# Nanobody substitutions against a Burkholderiales polyketide cyclase

The target was a polyketide cyclase from Burkholderiales.

Target sequence: MPDSRRSYFYRNDREIPKLAHIEESIHIAVPPMVIDQIWSEVDRWHLWDPDTKQARLNGPFAAGTQGRIVPNKGMGIPMVVTERTAGRSFTVEGYIPLFRIHFEHTVAAVDGGAEVVHRVWFTGALAFLFGPGVAKQVRHGLPKTMRSLKAYAEKRHAALHDGEVDGAKATIA

Starting nanobody (VHH) sequence: QLQLVESGGGLVQAGGSMRLSCAASRNIFGYIVGWHRQAPGKQRELVAKILLGLTEYADSVKGRFTISRDNTKNTVYLQMNSLKVEDTAVYYCAANYFFGDKDYWGQGTQVTVSS

Predicted complex (target, then binder):
Amino acid sequence: MPDSRRSYFYRNDREIPKLAHIEESIHIAVPPMVIDQIWSEVDRWHLWDPDTKQARLNGPFAAGTQGRIVPNKGMGIPMVVTERTAGRSFTVEGYIPLFRIHFEHTVAAVDGGAEVVHRVWFTGALAFLFGPGVAKQVRHGLPKTMRSLKAYAEKRHAALHDGEVDGAKATIA
Amino acid sequence: QLQLVESGGGLVQAGGSMRLSCAASRNIFGYIVGWHRQAPGKQRELVAKILLGLTEYADSVKGRFTISRDNTKNTVYLQMNSLKVEDTAVYYCAANYFFGDKDYWGQGTQVTVSS
């Protein structure tokens, strides 16, 4: 049974102790649904996230689904989708004993496209030990990831428009 | 800054067992520690690694090798059972901090499996 107190904590992060909280936002000139589609292709995250070598889920892109994420440097760790709202957001947690990294992603429609926000924070008894080092890496890498997502999304959106005008893009696969 | 010293290598008959040790010069609590090996004429390959009880193994050693850590001794072990001639290699201990960029390597210890 899912714990309702745990769901509440994920929705109200002011009640969860946070040792580091990193947030970056970027404007991307595509509809929000393009961003959401890119997010849902978990096995293709390496194409836009320069810190990810491989990612996969063992089921649908929905809360509760487990998977694995392998960074370009380090160790592959299990992950779980803890929140998914189609067209708007998702959150995953990468975890090891006593330490969790929360990766929250939101998208909203704005004038001229979408505003995308990535937030990262840490929980667990070992967050005081691992959090500062991970936070340093995230602060350095997250702006690059956001710019890479923007470039990827805008290029993909432009290609889909060209495909729709010139014919089906079914051959993209 | 972090120094790693391997021990426990040597000669063993096929089917035998051997335990390698990797002693660290300081606390390795936040480090991914692993074993790699390099056979003559081959590229160095990952054998096993451990972080806080989380383990990974190369397919060629699964079920035969076990990596473990003694937190009180800053030491990581590789228990090698059912050894094969193909396991003959220089075994290296390596470590890097969780999400860190710097890799530390030991000097290696020879393991020779005779038929």

All structures and binding outcomes here are computational predictions, and none was measured.

## CDR2 and CDR3 around target Met75 and Phe130

The first step put methionine in place of Leu54 in the nanobody's CDR2 (numbering is sequential along each chain). It ranked about the same as the parent, meaning the best design so far, and was not kept. Leucine had rested on target Met75, Ile77 and Pro78, whereas methionine touched Met75, Ile96 and Pro97, apparently an even trade of nonpolar surfaces.

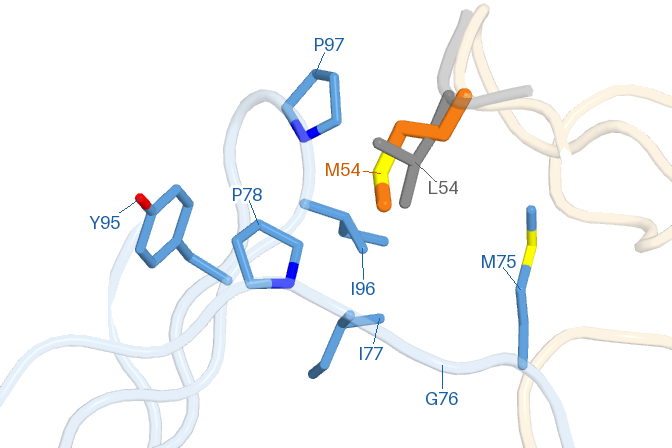
Methionine (orange) in place of Leu54 (gray), with target residues including Met75, Ile77, Pro78, Ile96 and Pro97 in blue. Only one of the repeated predictions is pictured each time, with dashes for its possible hydrogen bonds; some don't hold up in repeat predictions, and the text doesn't count them.

Serine in place of Tyr97, in CDR3, was computed to be unfavorable. The tyrosine ring had lain against Phe130 on a target helix, and with serine the nanobody could not be placed reliably. A short, polar side chain probably could not cover that aromatic surface.

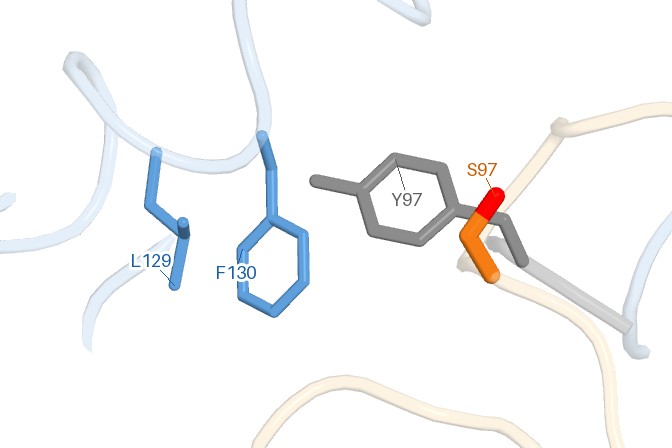
Serine in place of Tyr97, with target Leu129 and Phe130.

The next step combined phenylalanine in place of Ile50 with arginine in place of Glu56, both in CDR2, and ranked far lower. Ile50 had only grazed target Met75, but Glu56 had packed against it, formed a salt bridge with target Arg68 and hydrogen-bonded to the Gly76 backbone. No dependable binding geometry emerged. Repulsion between arginines was a plausible cause, although neither substitution was tried alone.

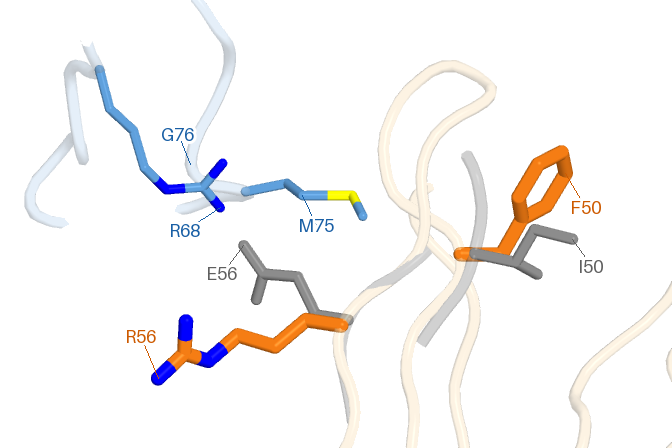
Phenylalanine in place of Ile50 and arginine in place of Glu56, laid onto the parent's pose, with target Arg68, Met75 and Gly76.

Histidine in place of Leu51 in CDR2 was expected to hurt greatly. Leucine had touched target Met75 and Ile96, and the variant's position on the target was uncertain. Histidine's ring nitrogens favor hydrogen-bond partners, which these greasy side chains were unlikely to supply.

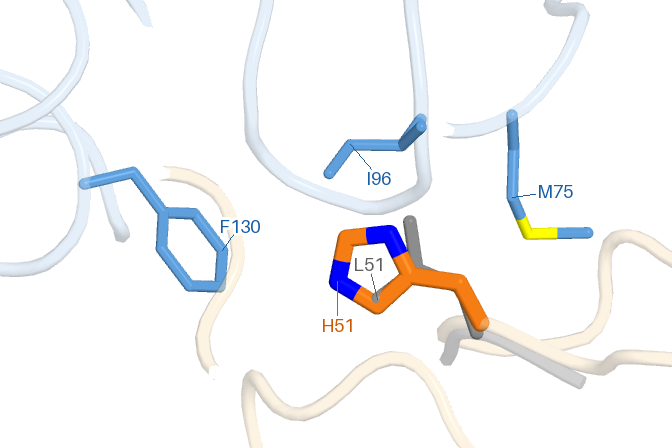
Histidine in place of Leu51, with target Met75, Ile96 and Phe130.

One residue along, isoleucine in place of Leu52 left the ranking essentially unchanged, and the starting design remained the parent. Isoleucine kept leucine's contacts with target Pro97 and Phe130 but lost Ile96. Nearby, nanobody Leu51 also lost Ile96, while Leu54 gained it at the expense of target Met75. The patch seemed to tolerate some reshuffling among hydrophobic side chains.

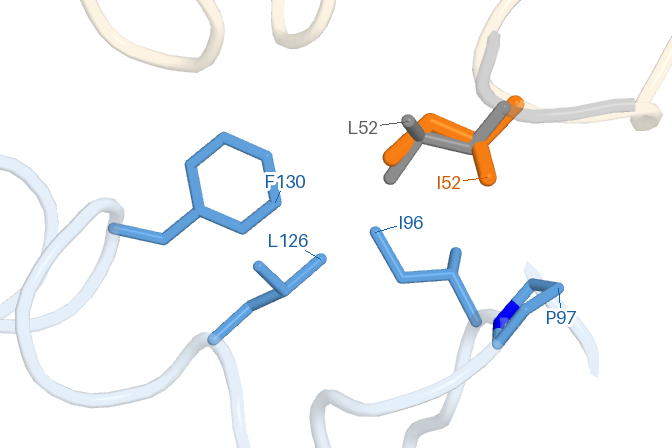
Isoleucine in place of Leu52, with target Ile96, Pro97 and Phe130.

Methionine in place of Leu54, together with methionine in place of Phe99 in CDR3, ranked higher and became the parent. Met54 touched target Ile77, Ile96 and Pro97, giving up leucine's Met75 and Pro78. Met99 stayed on target Val134 but lacked the phenylalanine's contact with Ile101. Since Met54 alone had been neutral, the gain probably came from position 99 or from the combination, though the contacts did not show why.

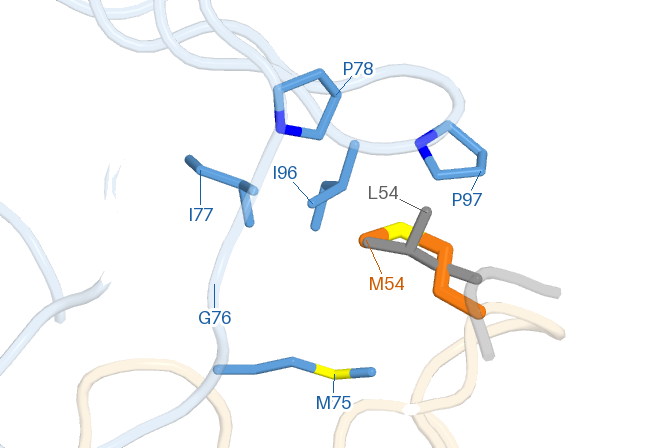
Methionine in place of Leu54, with target Met75, Ile77, Pro78, Ile96 and Pro97.

On this new parent, serine in place of Met54 was computed to be strongly unfavorable. Methionine had spanned target Ile77, Ile96 and Pro97, and the serine variant gave no trustworthy model of the complex. With leucine and methionine roughly equivalent, the position appeared to need nonpolar bulk more than one exact shape.

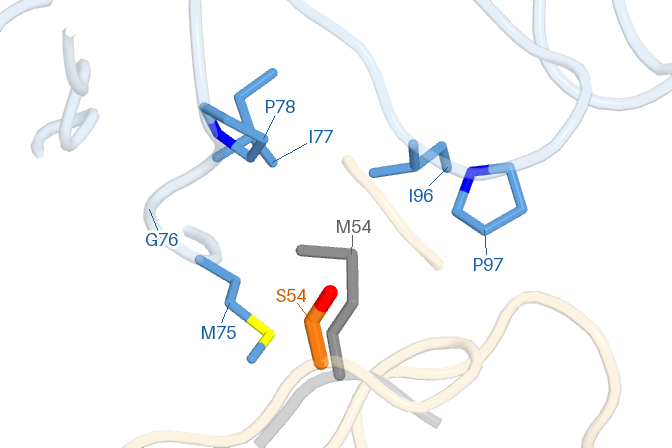
Serine in place of Met54, with target Ile77, Ile96 and Pro97.

## CDR1, CDR2 and CDR3 along the target's Phe130 face

Isoleucine in place of Phe98 in CDR3 ranked far lower. The ring had reached both target strand residues Ile96 and Phe99 and helix residues Phe130 and Val134, but with isoleucine the docking became uncertain. Hydrophobicity alone was apparently insufficient: a shorter, branched side chain probably could not fill the space or pack against aromatic neighbors as a flat ring did.

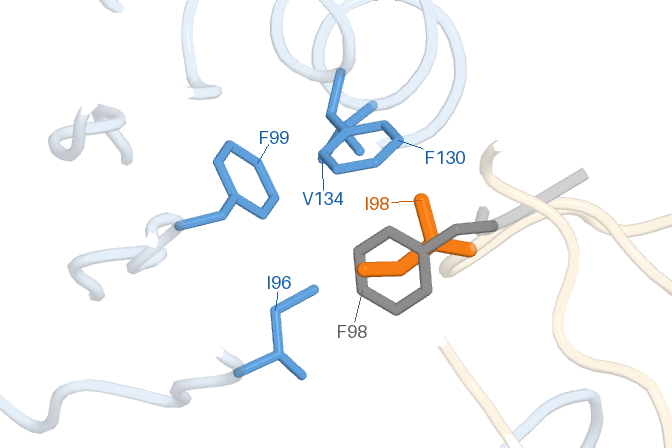
Isoleucine in place of Phe98, with target Ile96, Phe99, Phe130 and Val134.

Next door, phenylalanine in place of Tyr97 was computed to be favorable and was carried forward. The ring held on to target Phe130 and added Leu129, while nanobody Met99 gained contact with target Gln137. Removing the hydroxyl may have let the ring settle more fully on the nonpolar helix face. Together with the earlier serine result, this suggested that the ring was the useful part of tyrosine.

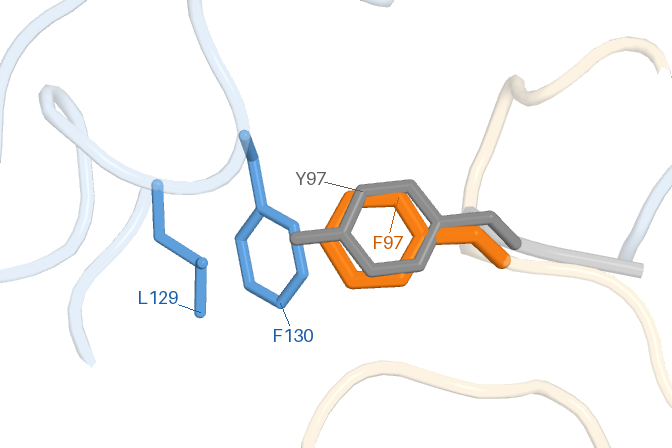
Phenylalanine in place of Tyr97, with target Leu129 and Phe130.

Asparagine in place of Gly30 in CDR1, paired with isoleucine in place of Leu52 in CDR2, was expected to hurt. Glycine had merely brushed target Phe130, whereas asparagine lay against both Leu129 and Phe130. Position 52 kept Phe130 but lost target Ile96 and Pro97. Nanobody Phe97 also lost Leu129, and Asp101 lost a salt bridge to target Lys136, although Leu51 and Phe98 gained packing. Because Ile52 had been neutral in an earlier parent, the polar asparagine was the likelier cause, but it was not isolated.

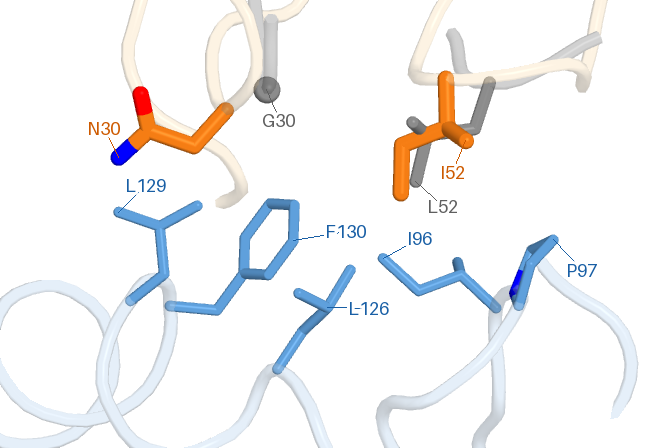
Asparagine in place of Gly30 and isoleucine in place of Leu52, with target Ile96, Pro97, Leu129 and Phe130.

With glutamate in place of Leu51, the nanobody ranked far lower. Leucine had been resting on target Met75, and no reliable arrangement was found for the variant. Burying a carboxylate means stripping away its water, so this result, like the histidine one, suggested that the position should stay nonpolar.

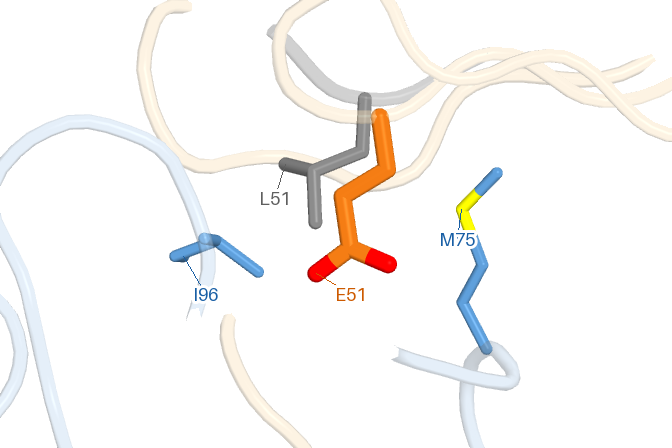
Glutamate in place of Leu51, laid onto the parent's pose, with target Met75 and Ile96.

## The target surface from Leu126 to Gln137

Glycine in place of Met99 in CDR3 was expected to help, and this variant became the parent. Methionine's packing on target Val134 and Gln137 disappeared, but the hydrogen bond from its backbone to Gln137 survived. Nanobody Met54 also lost target Ile77. These losses did not explain the gain. Glycine can adopt backbone angles that other residues cannot, so it may have eased strain in the loop.

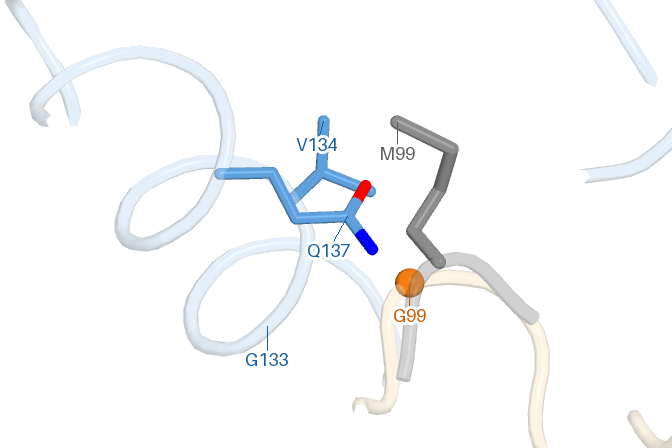
Glycine in place of Met99, with target Gly133, Val134 and Gln137.

Tyrosine in place of Gly99 ranked lower. It preserved the backbone hydrogen bond and added packing on target Ile101, Val134 and Gln137, yet nanobody Phe98 lost its contact with Val134. The new ring may have competed with a more valuable neighbor, a reminder that added contacts need not improve a design.

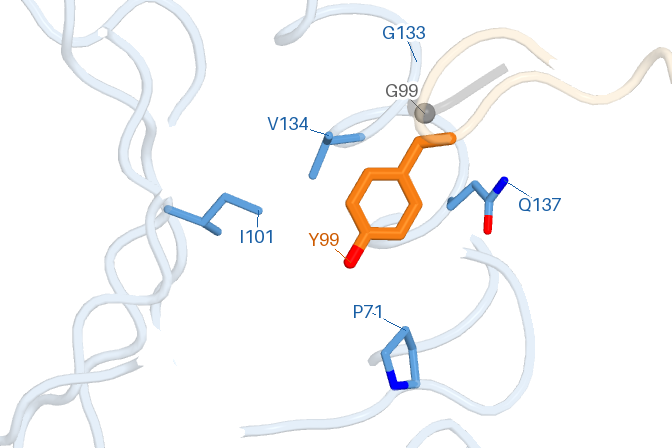
Tyrosine in place of Gly99, with target Ile101, Val134 and Gln137.

A step joining tryptophan in place of Phe29 in CDR1 with serine in place of Leu51 in CDR2 was computed to be highly unfavorable. Phe29 had covered target Leu126 and Leu129, and Leu51 had touched Met75. The variant had no convincing placement. Serine fitted the pattern of polar residues faring badly at position 51, so tryptophan's own effect could not be judged.

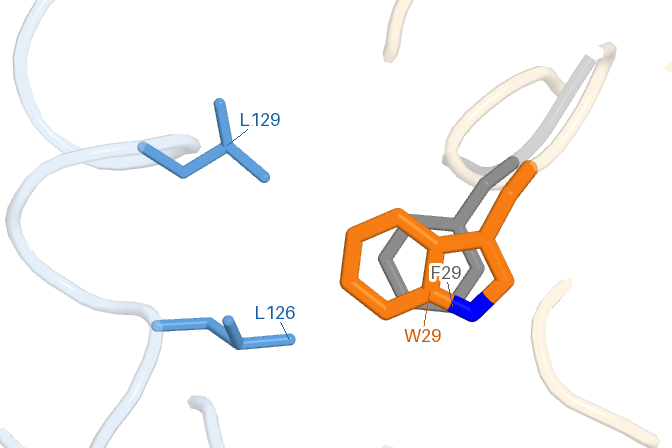
Tryptophan in place of Phe29, laid onto the parent's pose, with target Leu126 and Leu129.

In CDR3, arginine in place of Phe97 plus methionine in place of Gly99 ranked far below the parent. Phenylalanine had covered target Leu129 and Phe130, while arginine found no consistent partner. Met99 touched target Val134 without the backbone bond to Gln137, and the salt bridge from nanobody Asp101 to target Lys136 was lost. A charge probably suited the nonpolar helix face poorly, but methionine had already ranked below glycine, so both may have contributed.

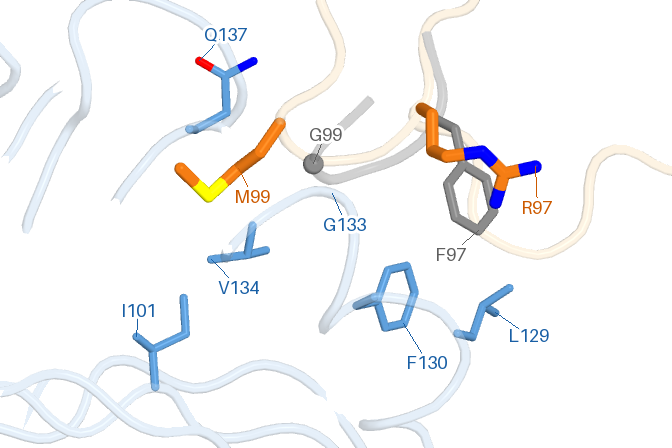
Arginine in place of Phe97 and methionine in place of Gly99, with target Leu129, Phe130, Val134 and Gln137.

Leucine in place of Gly99 was expected to hurt substantially. It packed against target Val134, which nanobody Phe98 again lost, and the backbone bond from position 99 to target Gln137 disappeared. Nanobody Asp101 exchanged its Lys136 salt bridge for a hydrogen bond to Gln137. Leucine fared worse than the larger tyrosine, so disturbance of the loop's polar contacts seemed a better explanation than size alone.

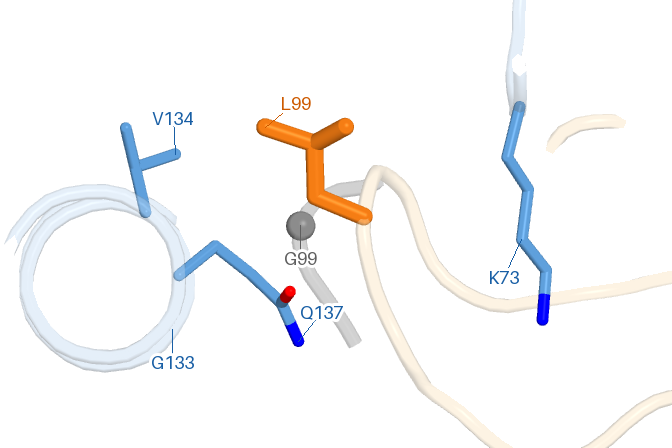
Leucine in place of Gly99, with target Gly133, Val134 and Gln137.

Further along CDR3, tyrosine in place of Asp101 was computed to be about neutral and was not kept. The salt bridge with target Lys136 gave way to packing on Lys136 and Gln137 and a backbone hydrogen bond to target Lys73. A ring can lie along lysine's hydrocarbon stem, which may have offset the lost charge pair.

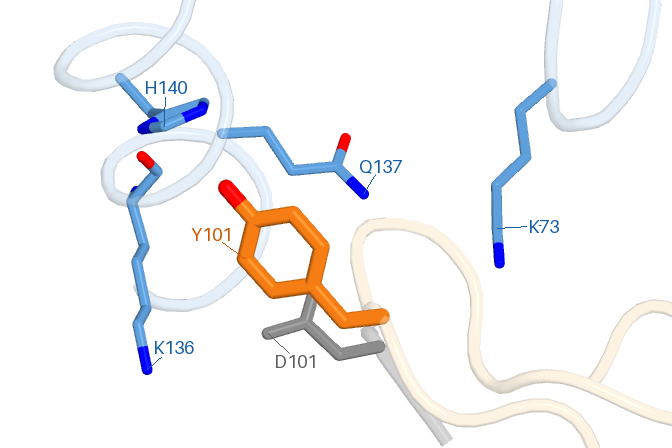
Tyrosine in place of Asp101, with target Lys73, Lys136 and Gln137.

## The whole interface

The best design carried methionine in place of Leu54, phenylalanine in place of Tyr97 and glycine in place of Phe99. It ranked far higher than the start, and its interface was predicted with moderate confidence.

Its sequence: QLQLVESGGGLVQAGGSMRLSCAASRNIFGYIVGWHRQAPGKQRELVAKILLGMTEYADSVKGRFTISRDNTKNTVYLQMNSLKVEDTAVYYCAANFFGGDKDYWGQGTQVTVSS

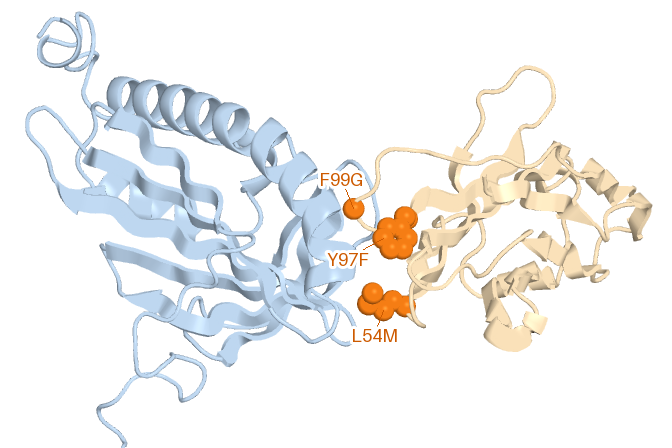
The final complex, with the target pale blue, the nanobody pale orange and the side chains that differ from the start as orange spheres.

The predictions favored a hydrophobic center on the nanobody: phenylalanine at 98 between the target's strand and helix, phenylalanine at 97 on target Leu129 and Phe130, and leucine at 51 on target Met75. Near target Ile96 and Pro97, leucine or isoleucine served at 52, and leucine or methionine at 54. Nanobody Phe29 and Ile32 extended this surface, though neither was varied alone.

Around that center, the favored design kept nanobody Glu56 paired with target Arg68 and Lys49 bonded to the target's Gly74 backbone. Position 99 did best as glycine, with its backbone and that of Gly100 meeting target Gln137, while 101 accepted aspartate or tyrosine beside target Lys136. The predictions disfavored polar or charged residues at 51, serine at 54 or 97, isoleucine at 98 and bulky side chains at 99. Arginine at 56 or 97 and asparagine at 30 also looked worth avoiding, though that evidence came only from paired substitutions.